The target is the ferric iron reductase protein FhuF from Paenibacillus.

Target sequence: MDTAYYENQFFVVLEDQPGTLFGASLSCLSRRQGASAFIQTYAPLLKALEPDVAAAYFASWFGGVCAAFQYSLWHDSFIPDFSLDNMEVQIYDSGRRIALAFRMKEWRGEPLTWPNRNDRSKEAMIQFYGQQVKPLLESLAGTVSISSGILWATMITRMHYAMDRWYKEAHSEESLVRLKQDMDTLLHGLDPALFGRSRSPFDIRFRMMENPRVPGEQMRIKPVCCLAYKTDTDHGYCYTCPRLTEAEREEKVQRIKMEAGHG

Starting nanobody binder, numbered sequentially along the chain: EVQLVESGGRLVRTGGSLRLSCAASGFTHPIVLEGWFRQAPGKEREVVAAINRVGAFAWHADFVKGRFTISRDNAKNTVYLQMNSLKPEDTAVYYCAAITADGGFSIEFYWGQGTQVTVSS

Predicted starting complex, target first:
């Protein structure tokens, strides 16, 4: 596994993150008391005005872990042990912001090999999302009294930022086959009951917009608000926020284009 | 005025034990997080252990797990670091730190002056 790639792209680390202020086992967060303690620690560090902000931020960062899981399946032909008992979230000061990293207690798992690769990959996804991710997100959502659907959507939106690049990164016919199969399984092949939902949380129809920083490139409008506007910061609404009117979004987009044209 | 006062740092032999204390006073905002950091000569300051006020949840850096234990006495507003099985690599100035919040719009970091721990062979 490429340790630097996992750290930079997915926030998955094998050593304690420099600048760490606090950490907690993910199995601890899957219970209400542990989730409450984590939220009450993380929310003030984010300057969050409401506790649901911390849950949404966590879900966004955890989308990196879910992307790492998928990357390991298709790229590394490996099923990593991403059980909640094997992971620790670490709140750290990056120098630019308060961030999260996910420290693996041990990097372990099993290889994915032919001919049963696709069945094993699907079973691995069922175990990970149904037995590890679902209880974690339900615990956090229940703790801050929001729908777990908001946390699923936030997490999955972050996963798409990584997944959108993978078709360009698959350098062999074999790896492209694995990527196409795993993406089909993830997006279309998992029973909604696995997630405790009536509809798969991966079944998102993203509204699209032109990337104001890269003409000709499309980017996704978020399906749910990231809640960053509820921090005591100057962040406000991002230009991909679904709560913006078309006029408000266009105003922000024009500012970005003006700054880039003068840069 | 806000004060964090560390005590208990001294010279000990390898394999020995030591308990650090940090008494907090003068805080006008709730403490969210308290912790112990250390800085060895020529190295950056690093977290050793932390504890939150809600639920009294404790976290320890991997390099001290099983050897050090952070704890808190809420009545005395004091945080402790029990240090066992000390190694020469644990030699550093140990700092107590606290993070406060005032209703969510301001976060303040407070540091003590440090206490020297020296572990001899």
């Amino acid at each position: 596994m490429d340790t630097a790639y996992y750290e930079n792209q997915f926030f998955v680390v094998l050593e304690d993150q420099p600048g760490t202020l606090f950490g907690a086992s993910l199995s601890c967060l899957s219970r209400r008391q542990g989730a409450s303690a984590f939220i009450q620690t993380y929310a003030p560090l984010l300057k969050a005005l409401e506790p649901d902000v911390a849950a949404a931020y966590f879900a966004s960062w955890f989308g990196g872990v879910c992307a790492a899981f998928q990357y390991s399946l298709w790229h590394d032909s490996f099923i990593p042990d991403f059980s909640l008992d094997n992971m620790e979230v670490q709140i750290y000061d990056s120098g630019r912001r308060i961030a999260l990293a996910f420290r693996m207690k041990e990097w372990r798992g099993e290889p994915l090999t032919w001919p049963n690769r696709n069945d094993r990959s699907k079973e691995a996804m069922i175990q990970f999302y149904g037995q590890q991710v679902k209880p974690l997100l339900e615990s956090l959502a229940g703790t801050v009294s929001i729908s777990s659907g908001i946390l699923w959507a936030t997490m999955i939106t972050r996963m798409h930022y990584a997944m959108d690049r993978w078709y360009k990164e698959a350098h062999s016919e074999e790896s492209l086959v694995r990527l196409k199969q795993d993406m089909d399984t993830l997006l279309h092949g998992l029973d909604p009951a696995l997630f405790g939902r009536s509809r798969s949380p991966f079944d998102i129809r993203f509204r699209m917009m032109e990337n104001p920083r890269v003409p000709g490139e499309q980017m996704r409008i978020k399906p749910v608000c990231c809640l960053a506007y509820k921090t005591d910061t100057d962040h406000g609404y991002c230009y991909t926020c679904p709560r913006l009117t078309e006029a408000e979004r266009e105003e922000k987009v024009q500012r970005i284009k003006m700054e880039a044209g003068h840069g | 005025e806000v004060q964090l006062v560390e005590s208990g740092g001294r010279l000990v032999r390898t394999g020995g034990s030591l308990r650090l204390s940090c008494a907090a006073s003068g805080f006008t905002h709730p403490i969210v997080l308290e912790g112990w950091f250390r800085q060895a000569p020529g190295k950056e300051r690093e977290v050793v252990a932390a504890i939150n006020r809600v639920g009294a949840f404790a976290w320890h850096a991997d390099f001290v797990k099983g050897r050090f234990t952070i704890s808190r006495d809420n009545a005395k507003n004091t945080v402790y670091l029990q240090m066992n099985s000390l190694k020469p690599e644990d030699t550093a100035v140990y700092y107590c730190a606290a993070i406060t919040a005032d209703g969510g719009f301001s976060i303040e970091f407070y540091w003590g002056q440090g206490t020297q721990v020296t572990v001899s062979s």

All structures and outcomes here are computed predictions, with nothing measured at the bench.

## Round 1: positions 57 and 59

With F to L at position 57 and W to H at position 59, both in CDR2, predicted binding is weaker than for the starting design, which remains the template. L57 keeps target F22 and A37 but loses C28. H59 hydrogen bonds to the backbone of target G23, but gives up tryptophan's contact with target T20 and hydrogen bond to E88. The smaller side chains probably cover this patch less well.

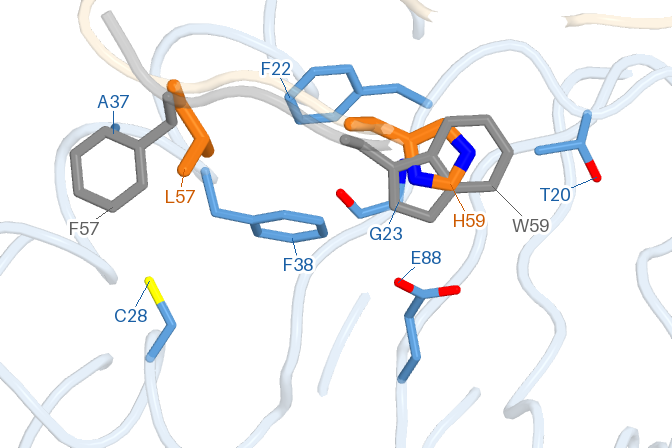
F to L at position 57 and W to H at position 59, with old side chains gray, new ones orange, and target residues including F22, C28 and E88 blue. Each close-up shows one of several predicted models, with close polar atoms joined by dashes; the text goes by what most predictions agree on, which may be fewer bonds.

## Round 2: position 104

This round tries G to N at position 104 in CDR3; modelled binding holds about steady. Glycine only grazes target K47 and D232, and asparagine only grazes D232. Binder F57 picks up target Q33, to no evident benefit. The template is unchanged.

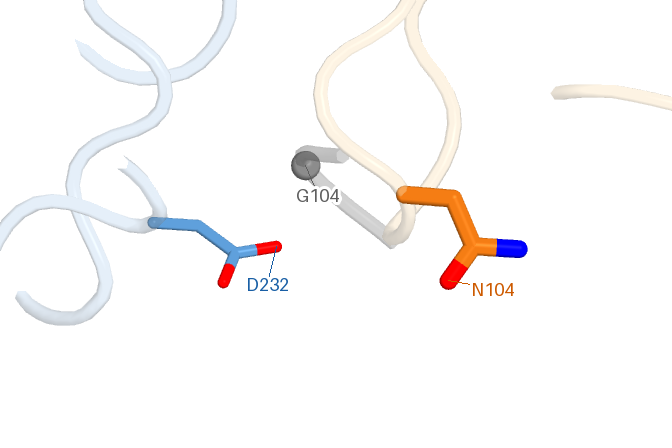
G to N at position 104 beside target D232, with the old binder laid onto the new pose.

## Round 3: positions 107 and 109

Placing I to T at position 107 and F to L at position 109 in the template seems unfavorable to predicted binding. In CDR3, T107 touches target P44 instead of L45, while L109 loses the ring's contact with target L21. Reduced hydrophobic contact is a plausible cause, though the two effects cannot be separated. Neither replacement is kept.

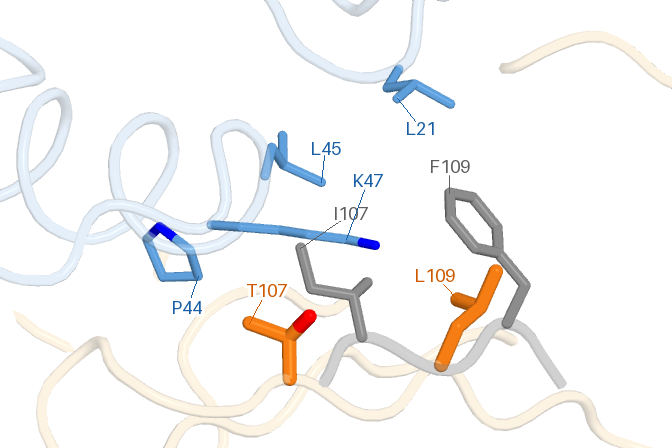
I to T at position 107 and F to L at position 109, near target L21, P44 and L45.

## Round 4: positions 33 and 99

L to W at position 33 in CDR1 and I to Y at position 99 in CDR3 are together expected to lower affinity sharply. In the template, L33 rests against target L21, F22 and T41, and I99 brushes target L21 and L45. The variant cannot be placed reliably, so crowding by the larger rings is only a guess. The template stands.

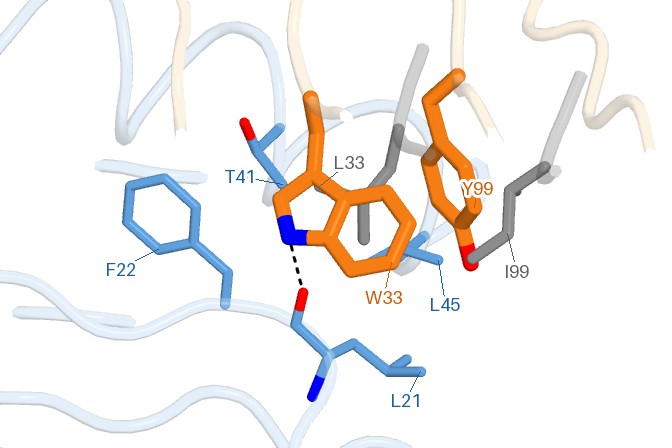
L to W at position 33 and I to Y at position 99, with target L21, F22, T41 and L45.

## Round 5: positions 51 and 104

Introduced into the template, I to K at position 51 and G to N at position 104 produce a large predicted loss in binding, and are discarded. No dependable pose emerges. N104 alone is neutral in round 2, which points to K51. Since I51 in CDR2 has no stable target contact, lysine may act by disturbing the nanobody's own packing.

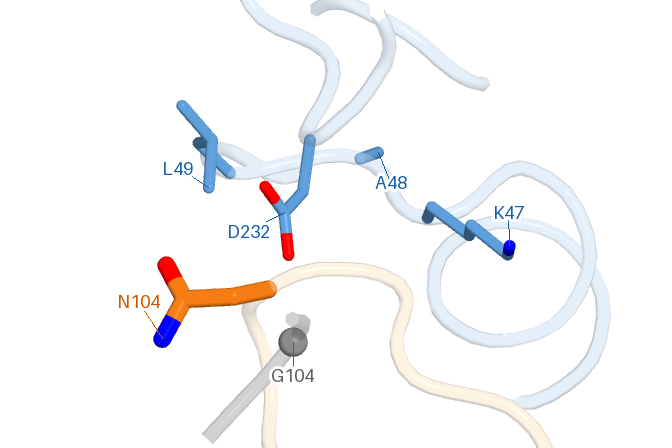
G to N at position 104 near target K47 and D232, with the variant laid onto the template's pose.

## Round 6: positions 104 and 105

For this binder, G to R at position 104 with F to G at position 105 is predicted to help binding. The F105 ring's contact with target D232 gives way to hydrogen bonds from the G105 backbone to target K47 and D232. R104 only skims D232. Glycine may let the CDR3 main chain approach more closely, but neither replacement is tested alone. Both enter the template.

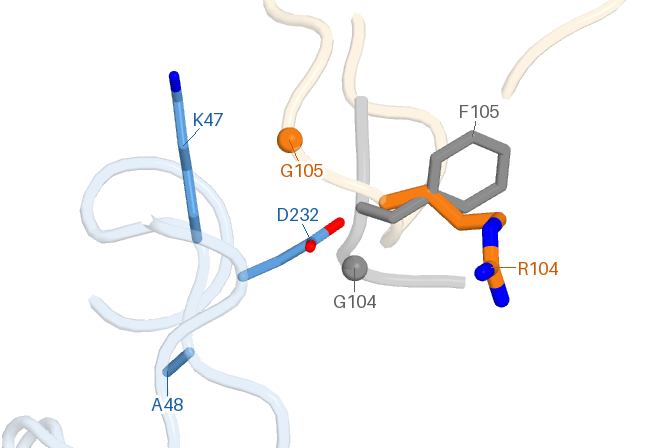
G to R at position 104 and F to G at position 105, with target K47, A48 and D232.

## Round 7: position 55

With G to E at position 55, computed binding strength is higher than the template's. Glycine here in CDR2 makes no lasting contact. Glutamate lies against target S36 and A37, hydrogen bonds to S36, and bonds through its backbone to target Q33. Binder N52 gains packing with target A37, while binder A50 loses target F22. A carboxylate is a good partner for a serine hydroxyl, which may explain the gain. E55 is carried forward.

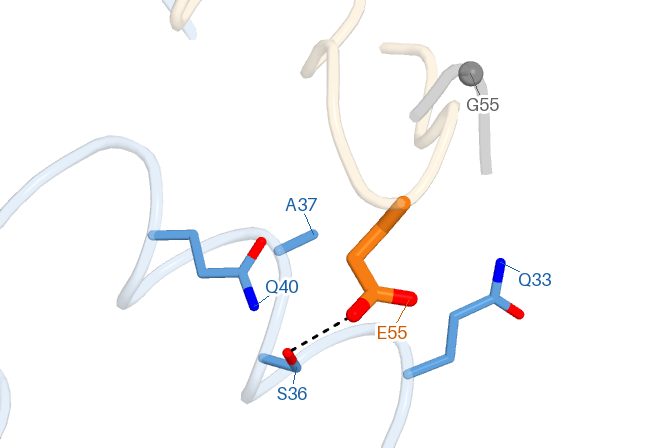
G to E at position 55 beside target Q33, S36 and A37, with the old binder laid onto the new pose.

## Round 8: positions 32 and 107

Next come V to I at position 32 and I to G at position 107; modelled binding rises. I32 in CDR1 touches target P44, as valine does. G107 trades packing against target P44 and L45 for a hydrogen bond between its backbone and that of P44. Binder R104 now forms a salt bridge with target D232, and binder F37 takes over from L33 against target L21. These shifts suggest a resettled interface, with credit belonging to the pair. Both join the template.

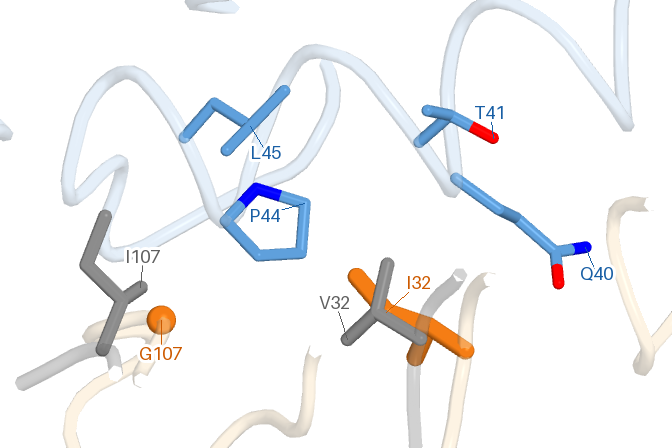
V to I at position 32 and I to G at position 107, near target T41, P44 and L45.

## Round 9: positions 101 and 106

In the template, A to V at position 101 and S to N at position 106 seem inconsequential for predicted binding. Both lie in CDR3. V101 keeps target P44, and N106 turns serine's glancing contacts into packing against target K47 and D232, with a hydrogen bond to D232. Binder N52 and I99 lose target F22 and L45 respectively, perhaps offsetting this. Neither replacement is adopted.

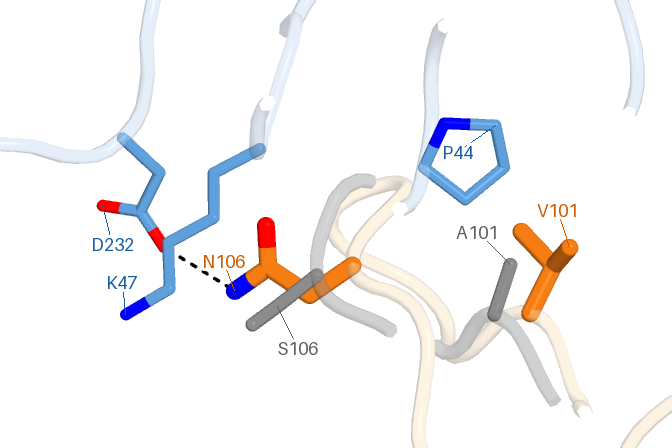
A to V at position 101 and S to N at position 106, with target P44, K47 and D232.

## Round 10: positions 52 and 56

N to F at position 52 and A to D at position 56, both in CDR2, are expected to reduce affinity greatly. Template N52 hydrogen bonds to target T41 and the A37 backbone, while A56 merely brushes target Q33. A phenyl ring cannot supply those bonds, a likely cost, but the variant's placement is uncertain and D56 may contribute. Both are dropped.

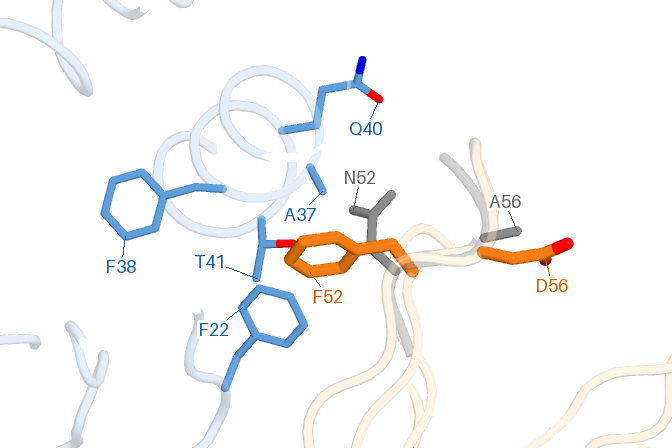
N to F at position 52 and A to D at position 56 near target F22, A37 and T41, with the variant laid onto the template's pose.

## Round 11: position 106

Introduced alone, S to N at position 106 produces essentially no net change in predicted binding. Asparagine again meets target K47 and hydrogen bonds to D232, this time with no losses elsewhere. The losses in round 9 are therefore not needed to explain a tie; the new bond may simply replace one to water. The template keeps serine.

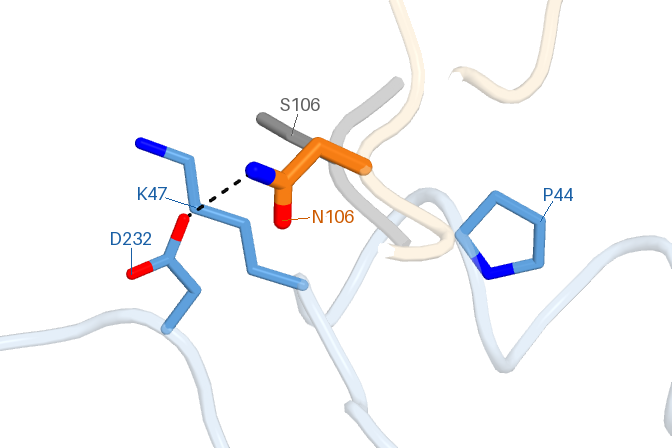
S to N at position 106, with target P44, K47 and D232.

## Round 12: position 34

For this binder, E to M at position 34 in CDR1 is predicted to hinder binding severely. Neither residue holds a steady contact with the target, and the only contact change is a new hydrogen bond from binder S106 to target D232. The contacts do not explain the result. E34 stays.

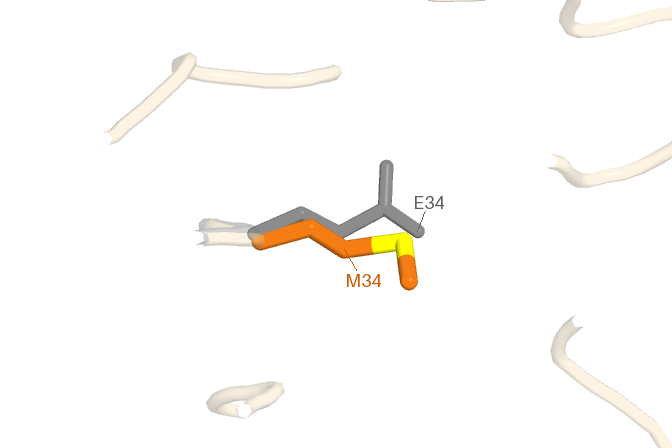
E to M at position 34, with no target residue close enough to draw.

## Round 13: positions 59 and 105

With W to T at position 59 and G to L at position 105, predicted binding strength is far below the template's, and no trustworthy pose is found. Threonine is probably too small to span target T20, F22, G23 and E88 as tryptophan does. G105, by now only lightly touching target A43, P44, K47 and A48, may matter for loop shape. Either replacement could be responsible, and neither is kept.

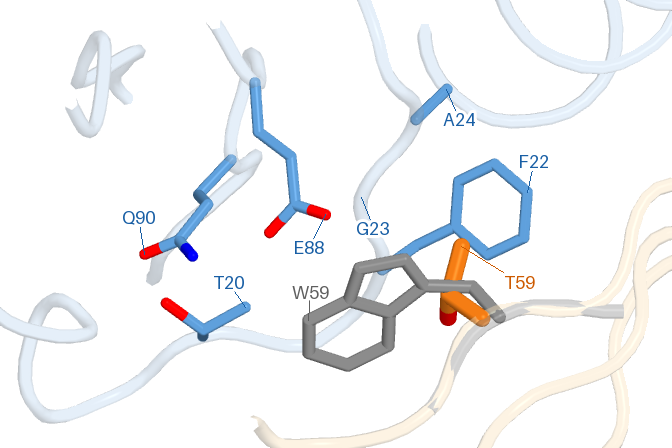
W to T at position 59 near target T20, F22, G23 and E88, with the variant laid onto the template's pose.

## Round 14: positions 34 and 106

This round pairs E to M at position 34 with S to N at position 106; modelled binding drops steeply. M34 has no stable target contact, and N106 rests against target K47. Target P44 loses both its contact with binder A101 and its hydrogen bond with binder G107. Rounds 11 and 12 implicate M34, presumably acting indirectly. The template is unchanged.

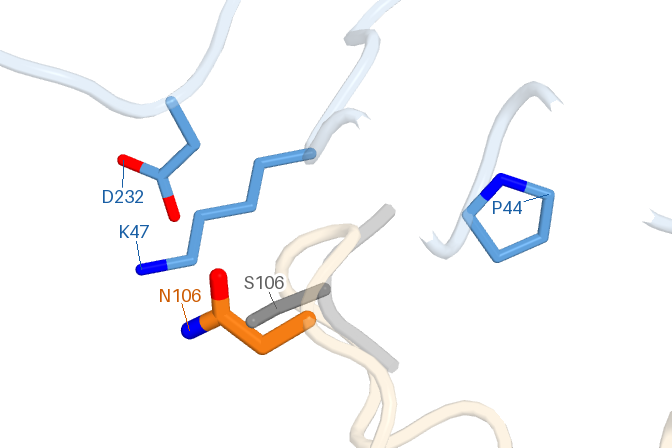
S to N at position 106 in the paired variant, with target P44, K47 and D232.

## Round 15: positions 55 and 56

Placing E to D at position 55 and A to S at position 56 in the template seems highly unfavorable to predicted binding. Aspartate keeps the charge but loses the hydrogen bonds to target Q33 and S36, perhaps for lack of reach. S56 makes no lasting contact. Farther off, binder R104 loses its salt bridge to target D232, and binder A101 loses target P44. The pair is discarded.

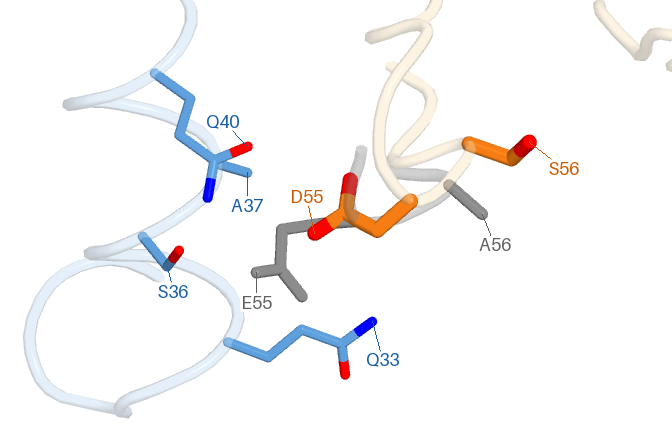
E to D at position 55 and A to S at position 56, near target Q33, S36 and A37.

## Round 16: position 55

E to Q at position 55 is expected to lower affinity drastically. Glutamine has glutamate's length without its charge, so the carboxylate appears to matter beside target Q33, S36 and A37. The variant has no reliable pose, however, and earlier templates dock with glycine here, so lost charge may not be the whole explanation. E55 stays.

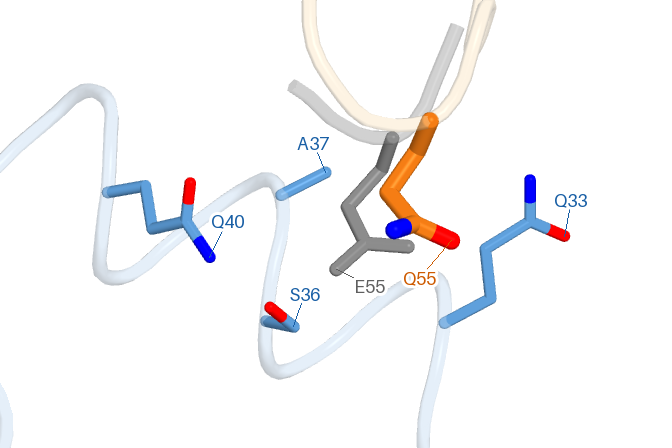
E to Q at position 55 near target Q33, S36 and A37, with the variant laid onto the template's pose.

## Round 17: positions 55 and 109

Introduced together, E to D at position 55 and F to I at position 109 produce a large computed loss in binding. D55 touches target Q33 but again lacks glutamate's hydrogen bonds. I109 just grazes target L21, whereas phenylalanine covers L21 and L45. The salt bridge from binder R104 to target D232 disappears, as does the hydrogen bond from binder D62 to target D16, and binder K65 nears the like-charged target K105. Both shorter side chains may contribute, and neither is kept.

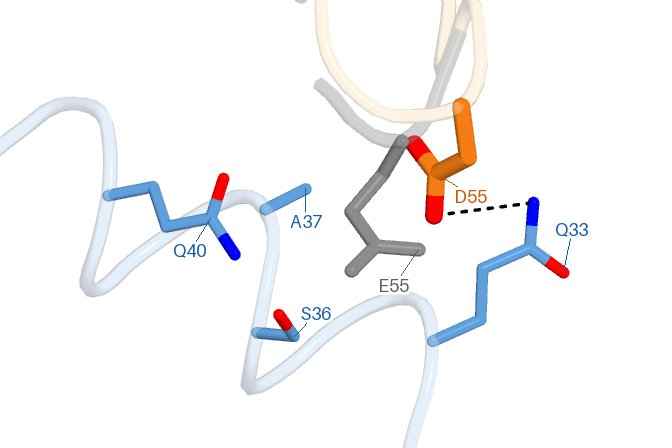
E to D at position 55, with target Q33, S36, A37 and Q40.

## The final design

The best design is the template from round 8, predicted to bind far better than the start. It carries I32, E55, R104, G105 and G107.

Final sequence: EVQLVESGGRLVRTGGSLRLSCAASGFTHPIILEGWFRQAPGKEREVVAAINRVEAFAWHADFVKGRFTISRDNAKNTVYLQMNSLKPEDTAVYYCAAITADGRGSGEFYWGQGTQVTVSS

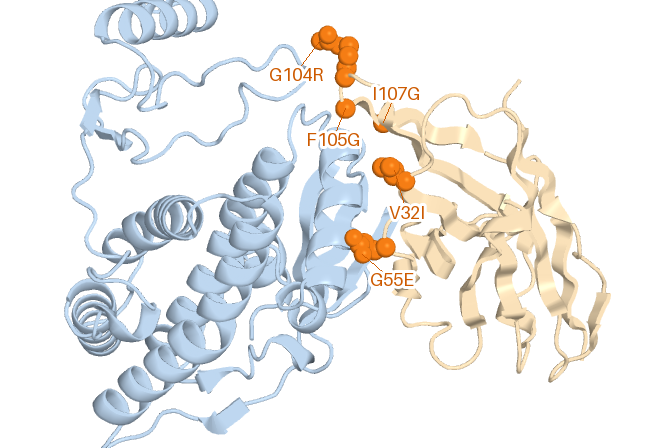
The whole final complex, with the target pale blue, the binder pale orange, and side chains that differ from the start as orange spheres.

## What the predictions favor

In CDR2, the predictions favor large aromatics, F57 and W59, over the surface around target F22, with W59 also hydrogen bonding to target E88. Along the neighboring target helix they favor specific polar partners: binder N52 for target A37 and T41, and binder E55 for target Q33 and S36. Position 55 has the most direct support, from single replacements. Framework D62 and K65 form salt bridges with target R103 and E88, though their worth is untested.

In CDR3, the favored combination has R104 opposite target D232, glycines at 105 and 107 with the G107 backbone bonding to target P44, and an aromatic F109 over target L21 and L45. Binder I32 and A101 add nonpolar contact with P44. An extra hydrogen bond from position 106 brings no predicted gain.

The predictions argue against glutamine at binder position 55, methionine at 34 and probably lysine at 51, although the template residues at 34 and 51 make no steady target contact. On evidence from paired replacements only, they also disfavor aspartate at 55, smaller side chains at 57, 59 and 109, and bulky rings at 33, 52 and 99.